The target is a SEC-C domain-containing protein from Pseudonocardiaceae.

Target sequence: MTLSVFWPPAEHAKLVARWPHLVAEVGATWDEHRQLVERHCALVTRAGHGVNQTPGNVADFEAFLRDNGVRKPSAEDLLAYPDLRTGPAMIPWPPARGATCWCGSGRKYKQCCRPHGLGSLD

Starting nanobody, numbered sequentially along the chain: QGQLVESGGGLVQPGGSLRLSCADAGSISSNSDMAWYRQAPGKERELVARIKGDGTPNYADFVKGRFTISRDNAKSTLYLQMNSLKPEDTAMYYCARHDFGRLVVVVYWGQGTRVTVSA

This is the structural model for those sequences.
Amino acid sequence: MTLSVFWPPAEHAKLVARWPHLVAEVGATWDEHRQLVERHCALVTRAGHGVNQTPGNVADFEAFLRDNGVRKPSAEDLLAYPDLRTGPAMIPWPPARGATCWCGSGRKYKQCCRPHGLGSLD
Amino acid sequence: QGQLVESGGGLVQPGGSLRLSCADAGSISSNSDMAWYRQAPGKERELVARIKGDGTPNYADFVKGRFTISRDNAKSTLYLQMNSLKPEDTAMYYCARHDFGRLVVVVYWGQGTRVTVSA
């Protein structure tokens, strides 16, 4: 099972403002972030892994960091925190081509994020 | 290919000890994190202990020094030494491996080993 954490626009903004050292991992802007998430989900799908997504939340991440005694979070911490305590709802990835995009834009996946990952691998 | 097989569970009296093992039929990389989780009936699965690729351990608060996680990368094996066991430790114990990529993590789970602590 593969998990990907995507950060909705307001949460991404909070994340990079709070921990600027994570910009290289999650992208400096939300547009960069959504493109990176799509690309890396597509790469692991091409490698034969099924992918599930869950939205990131800064408040929940801060609670995880406190519970684990982490002062300066790593890229690995971004990925470890969502699955451990709550059994999060796993959102299957990818959506159907004509379905609403996973990123929350309201646009169809085929015309939104898919060209940055699965659509670029066709 | 990650295939994880736990062993070492069983029935033990309060105050007793067990040593859980997790064999990884694939290669355990020094870059992978390994963890033990547990799930009691009707409860959420919870982290017991995690050991990072660099060997740094992290324990849940309820462990309170009673358990020790360790790994032997040469044997592709993860261990959990459990001492001073309490009835509250009764659960199915699962081994997990986290293989981190960028913005994704591949998680491998074992099928679990049962631990029962009862008088």
């Amino acid at each position: 099972m593969t998990l990907s954490v995507f950060w909705p626009p307001a949460e991404h903004a909070k994340l990079v403002a709070r921990w600027p050292h994570l910009v290289a991992e999650v992208g400096a802007t939300w547009d960069e972030h959504r493109q990176l998430v799509e690309r890396h989900c597509a790469l692991v799908t091409r490698a034969g892994h099924g992918v599930n997504q869950t939205p990131g939340n800064v408040a929940d991440f801060e609670a995880f960091l406190r519970d684990n005694g982490v002062r300066k979070p790593s890229a690995e911490d971004l990925l470890a925190y969502p699955d451990l305590r709550t059994g999060p709802a796993m959102i299957p990835w990818p959506p159907a081509r004509g379905a609403t995009c996973w990123c929350g834009s309201g646009r169809k996946y085929k015309q939104c994020c898919r060209p940055h990952g699965l659509g670029s691998l066709d | 290919q990650g295939q994880l097989v736990e062993s070492g569970g069983g029935l033990v009296q309060p105050g007793g000890s067990l040593r859980l093992s997790c064999a990884d039929a694939g290669s355990i990389s020094s870059n992978s994190d390994m963890a033990w989780y547990r799930q009691a009936p009707g409860k959420e699965r919870e982290l017991v202990a995690r050991i990072k690729g660099d060997g740094t351990p992290n324990y849940a608060d309820f462990v309170k020094g009673r358990f020790t996680i360790s790994r032997d990368n040469a044997k592709s094996t993860l261990y959990l030494q459990m001492n001073s066991l309490k009835p509250e430790d009764t659960a199915m114990y699962y081994c997990a491996r986290h293989d981190f990529g960028r913005l994704v993590v591949v998680v491998y789970w074992g099928q679990g080993t049962r631990v029962t602590v009862s008088a």

Nothing here was measured; all structures and effects on binding are a model's predictions.

Problem: The starting design is the first parent. How does it respond to K52Y/L103W/V107M?

Solution: The design ranks far lower and cannot be placed reliably on the target. In the parent's CDR3, Leu103 nestles against target Val26, Leu36 and Val37, where tryptophan may be too bulky, though the other substitutions could also matter.

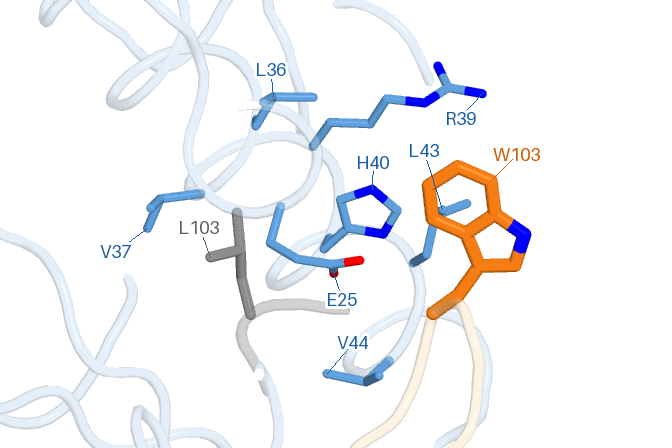
L103W laid onto the parent's pose near target Leu36, Val37 and His40, with the old side chain gray, the new orange and target residues blue. Here and below, any dashes link polar atoms that lie close in one sampled model; the text goes by what most predictions agree on, which may be fewer bonds.

Problem: What follows from R50H/V104H/V107I, which puts histidines in CDR2 and CDR3?

Solution: Predicted binding diminishes sharply, leaving the pose uncertain. The parent's Val104 rests on target His40, and a larger, more polar ring may fit poorly there.

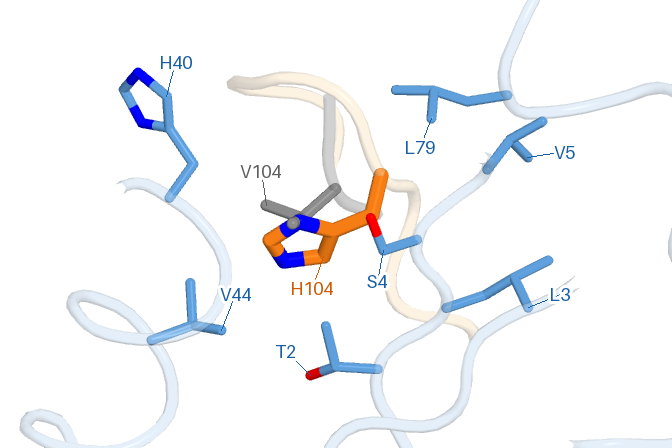
V104H overlaid on the parent's pose, near target Thr2, His40 and Val44.

Problem: How does F100N/R102W/V104L, all within CDR3, fare?

Solution: It ranks far lower, with no dependable pose. The parent's Phe100 lies against target Glu76 and Leu79, while its Arg102 hydrogen-bonds to the backbone of target Ala24 and Glu25. Asparagine offers less nonpolar surface, and tryptophan fewer hydrogen-bond donors.

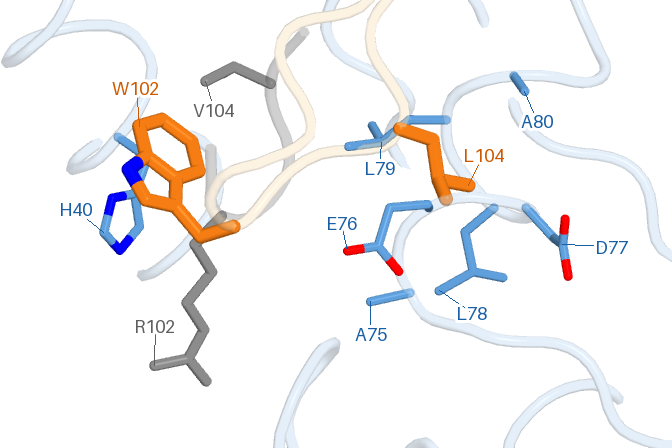
R102W/V104L superimposed on the parent's pose, with target His40, Glu76 and Leu79.

Problem: What about K52R/F100L/R102K, which preserves every charge?

Solution: By the model, this design is much less likely to bind. Its placement is unresolved, but lysine may not reproduce binder Arg102's hydrogen bonds, nor leucine the broad face of Phe100.

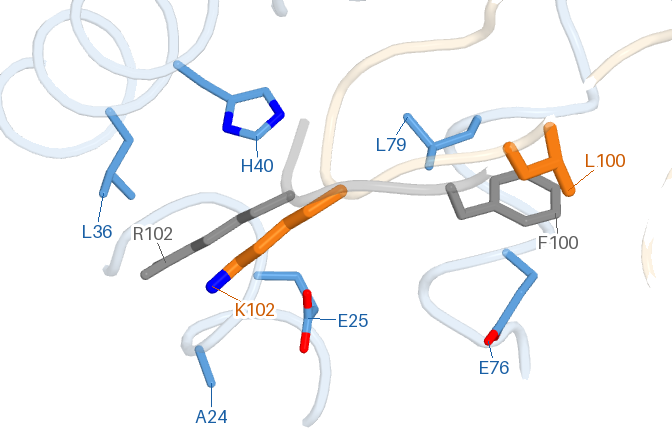
F100L/R102K beside target Ala24, Glu25, Glu76 and Leu79.

Problem: Where does L103R/V106A/Y108W rank?

Solution: Far below the parent, and without a trustworthy pose. Binder Arg103 would bring charge to the hydrophobic patch around target Leu36, and Ala106 would trim a side chain that touched target Thr2 and His49.

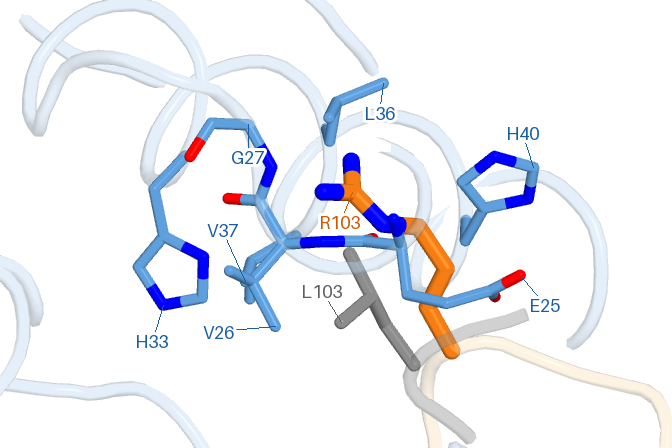
L103R set onto the parent's pose, among target Val26, Leu36 and Val37.

Problem: What do the consecutive substitutions L103I/V104P/V105I do?

Solution: They are predicted to destabilize the complex severely, and no clear arrangement emerges. The parent's Leu103 and Val105 make backbone hydrogen bonds to Ser4 and Leu3 in a target strand. A proline between them could distort that pairing.

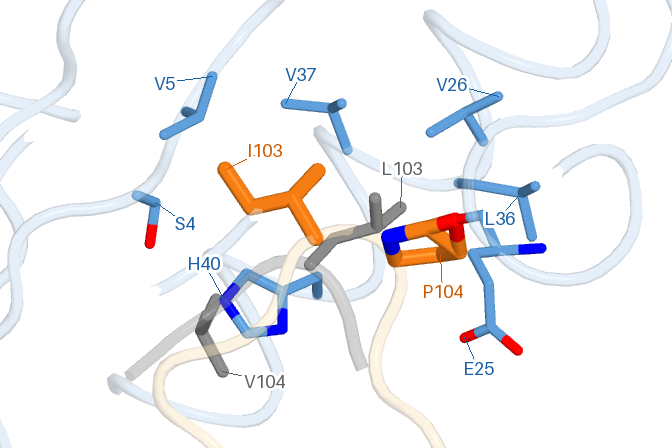
L103I/V104P near target Ser4, Val26, Leu36 and His40.

Problem: F100Y/G101S/V105T adds hydroxyl groups to CDR3. With what effect?

Solution: Binding is predicted to fall steeply, and the new contacts are uncertain. All three parent residues lie near target Leu79, so added polarity may suit that nonpolar neighbor poorly.

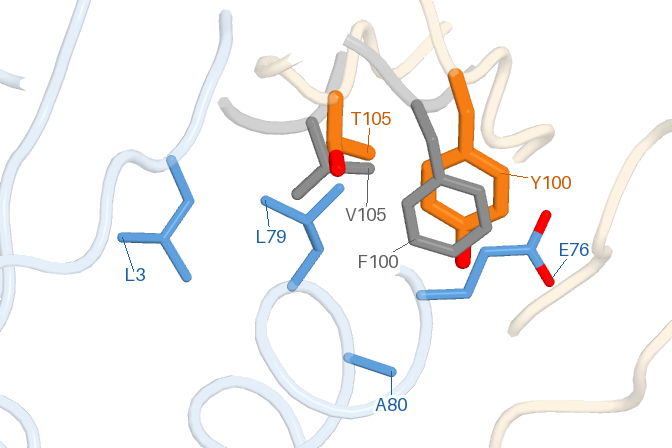
F100Y/V105T with target Leu3, Glu76, Leu79 and Ala80.

Problem: How does K52G/R102P/V104P compare with the parent?

Solution: It ranks much lower, and the model cannot settle on a pose. Binder Arg102's hydrogen-bonding side chain is gone, and the prolines may bend CDR3 away from the target strand.

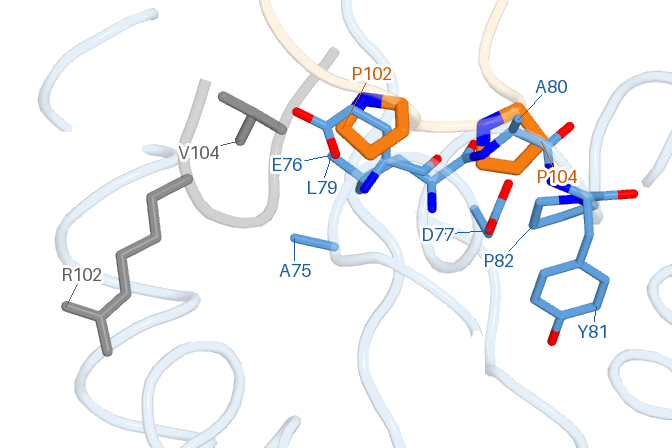
R102P/V104P mapped onto the parent's pose, near target Glu76, Leu79 and Ala80.

Problem: What happens with G53T/N58Y/V106D, spanning CDR2 and CDR3?

Solution: This design ranks higher and becomes the parent. Binder Asp106 hydrogen-bonds to target Thr2, where valine only packed. Binder Tyr58 trades a hydrogen bond to target Asn68 for packing, and Thr53 finds no lasting partner. Elsewhere, binder Asn31 and Tyr37 gain hydrogen bonds to target Glu76 and Leu84. The new polar contacts may explain the gain, but no substitution is tested alone.

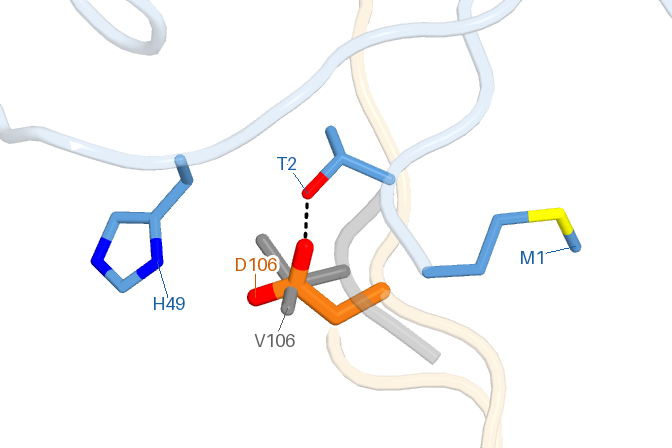
V106D beside target Met1, Thr2 and His49.

Problem: What comes of D33S/P57L/Y58N, in CDR1 and CDR2?

Solution: It is predicted to boost binding greatly and is carried forward as the parent. Binder Asn58 now hydrogen-bonds to the backbone of target Asn68, while Leu57 makes no persistent contact. Binder Ser33 grazes target Glu76, so removing aspartate may ease charge repulsion. Some hydrogen bonds from binder Asn31 and Tyr37 disappear, but its Leu47 settles against target Phe64 and Asn68, and its Lys52 against target Glu76. The substitutions' contributions cannot be separated.

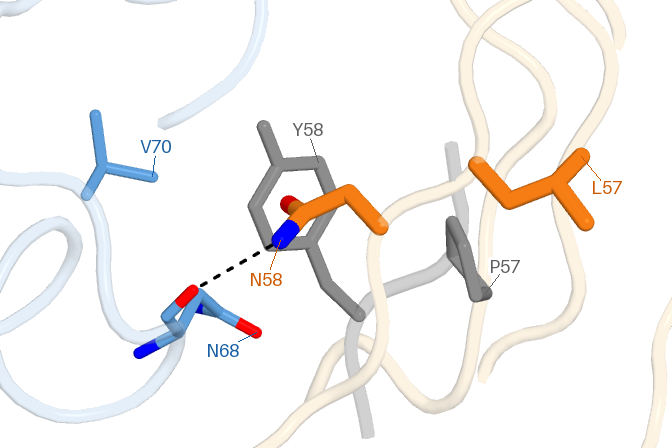
P57L/Y58N near target Asn68 and Val70.

Problem: How does this parent take R50K/T53P/D106S?

Solution: The modelled complex is strongly destabilized. Binder Arg50's salt bridge to target Asp77 fades to a glancing touch with lysine. In this parent Thr53 hydrogen-bonds to target Glu76 through backbone and side chain, whereas proline only packs. Binder Ser106 still bonds to target Thr2, which suggests the CDR2 losses matter more.

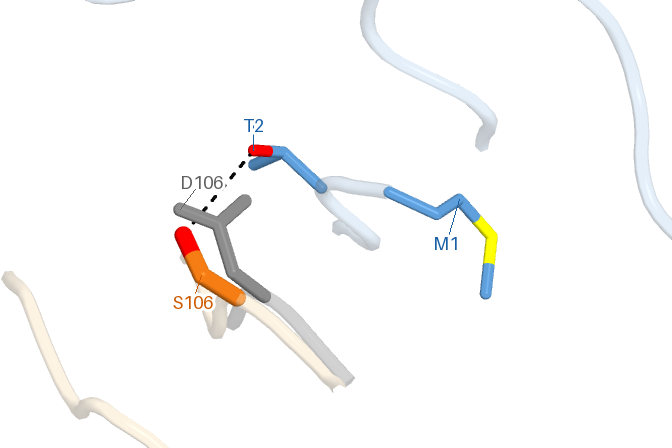
D106S next to target Met1 and Thr2.

Problem: H98F/L103Y/V107I enlarges side chains along CDR3. What results?

Solution: The design ranks far lower. Binder Phe98 touches target Ala80 but forfeits histidine's hydrogen bond to target Asp83. Binder Tyr103 keeps its backbone bond to target Ser4 yet leaves target Val26 and Val37. Its neighbor Arg102 loses its bonds to the target backbone, perhaps displaced by the ring.

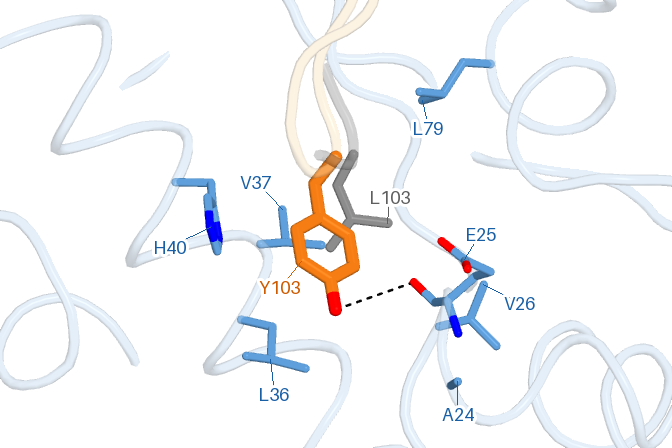
L103Y among target Glu25, Val26, Leu36, Val37 and His40.

Problem: Is binding more or less likely with N58G/L103Q/V107L?

Solution: Much less likely, by the model, and the pose moves. Binder Gly58 gives up the hydrogen bond to target Asn68. Binder Gln103 abandons leucine's hydrophobic patch for target His40 and Leu43, plausibly because an amide suits that patch poorly.

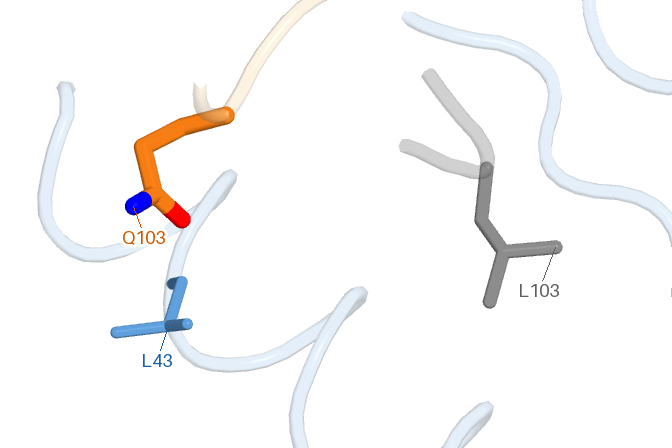
L103Q near target Leu43, with the parent laid onto the new pose.

Problem: What does G101E/V105T/D106Y do in CDR3?

Solution: It is predicted to diminish binding greatly. Binder Thr105 retains backbone pairing with target Leu3 and bonds to target Leu79's backbone, but loses valine's packing on both. Binder Tyr106 leans on target Thr2 and His49 without aspartate's hydrogen bond, while Glu101, like glycine, only brushes target Leu79. Either loss could contribute.

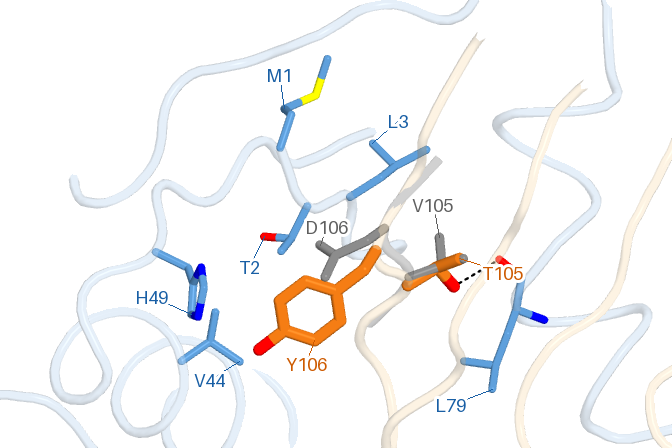
V105T/D106Y with target Thr2, Leu3, His49 and Leu79.

Problem: How does S33N/T53K/R102F, one substitution per CDR, rank?

Solution: Far lower. Binder Lys53 swaps threonine's hydrogen bonds for a salt bridge to target Glu76, which binder Asn33 merely skims. Binder Phe102 still contacts target Glu25 and His40, but lacks arginine's bonds to the target backbone and its salt bridge to Glu25. The new charge pair apparently cannot compensate.

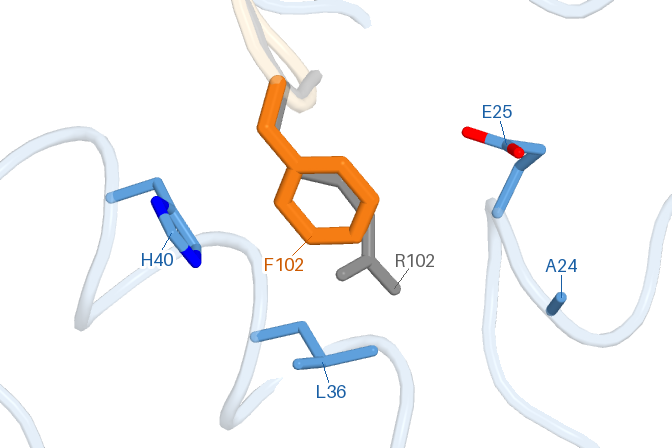
R102F beside target Ala24, Glu25, Leu36 and His40.

Problem: What is the effect of R102S/L103V/D106F?

Solution: A large destabilization is predicted. Binder Ser102 reaches only target His40, and the shorter Val103 loses target Val26 along with backbone bonds to target Ser4 and Glu25. Binder Phe106 spreads over target Thr2, Val44 and His49, seemingly a poor exchange for the missing hydrogen bonds.

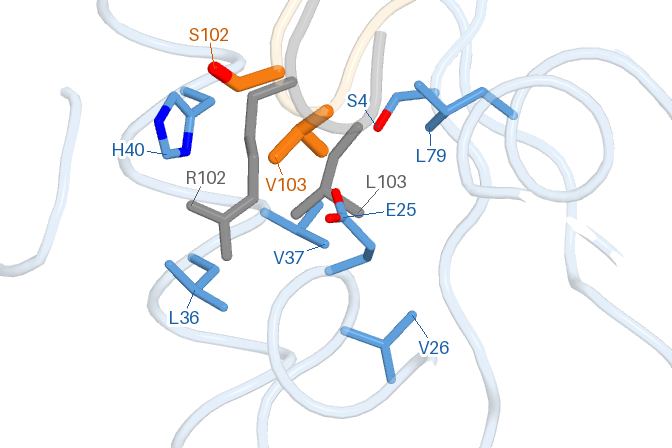
R102S/L103V near target Ser4, Glu25, Val26 and His40.

Problem: Where does T53S/R102F/V104T stand?

Solution: It ranks lower, though not drastically. Binder Ser53 preserves the hydrogen bonds to target Glu76, Phe102 again lacks arginine's polar contacts, and Thr104 keeps target Thr2 but loses target Val44. Since R102F also appeared in a steeper decline, its companion substitutions seem to matter.

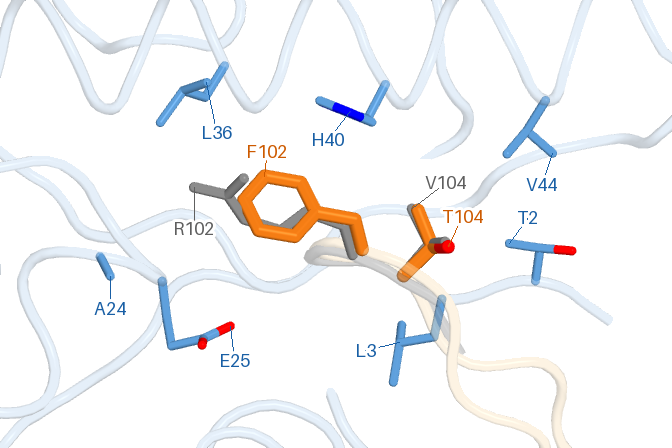
R102F/V104T with target Thr2, Glu25, His40 and Val44.

The best design overall carries D33S/G53T/P57L/V106D relative to the start and ranks far above it, with a confidently predicted interface.

Its sequence: QGQLVESGGGLVQPGGSLRLSCADAGSISSNSSMAWYRQAPGKERELVARIKTDGTLNYADFVKGRFTISRDNAKSTLYLQMNSLKPEDTAMYYCARHDFGRLVVDVYWGQGTRVTVSA

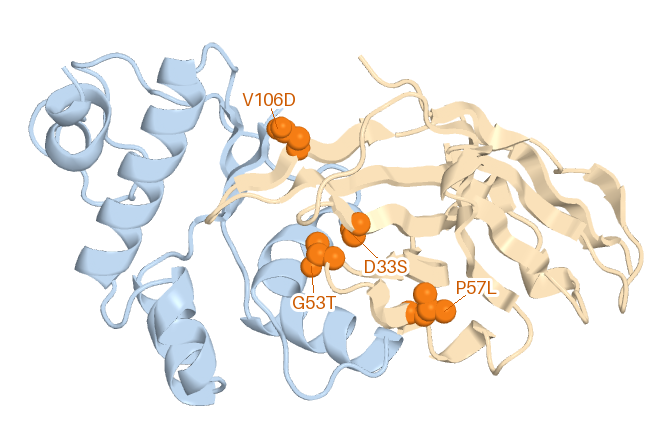
The whole final complex, with the target pale blue, the binder pale orange and side chains differing from the start as orange spheres.

The predictions favor a CDR3 that pairs with the target strand at Leu3 and Ser4. They prefer leucine at binder position 103 for target Val26, Leu36 and Val37, and arginine at 102 for target Glu25 and the nearby backbone. Binder Phe100, Val104 and Val105 supply nonpolar packing, while its Asp106 and His98 hydrogen-bond to target Thr2 and Asp83.

Outside CDR3, the favored binder pairs Arg50 with target Asp77, a small hydroxyl side chain at 53 with target Glu76, and Asn58 with target Asn68. Its framework adds packing through Tyr37 and Leu47.

Because substitutions always came in groups, the cautions are inferences. The predictions argue against prolines at binder positions 53, 102 and 104, against changing the size, shape or polarity of Leu103, and against trading the hydrogen bonds of His98, Arg102 or Asp106 for aromatic bulk.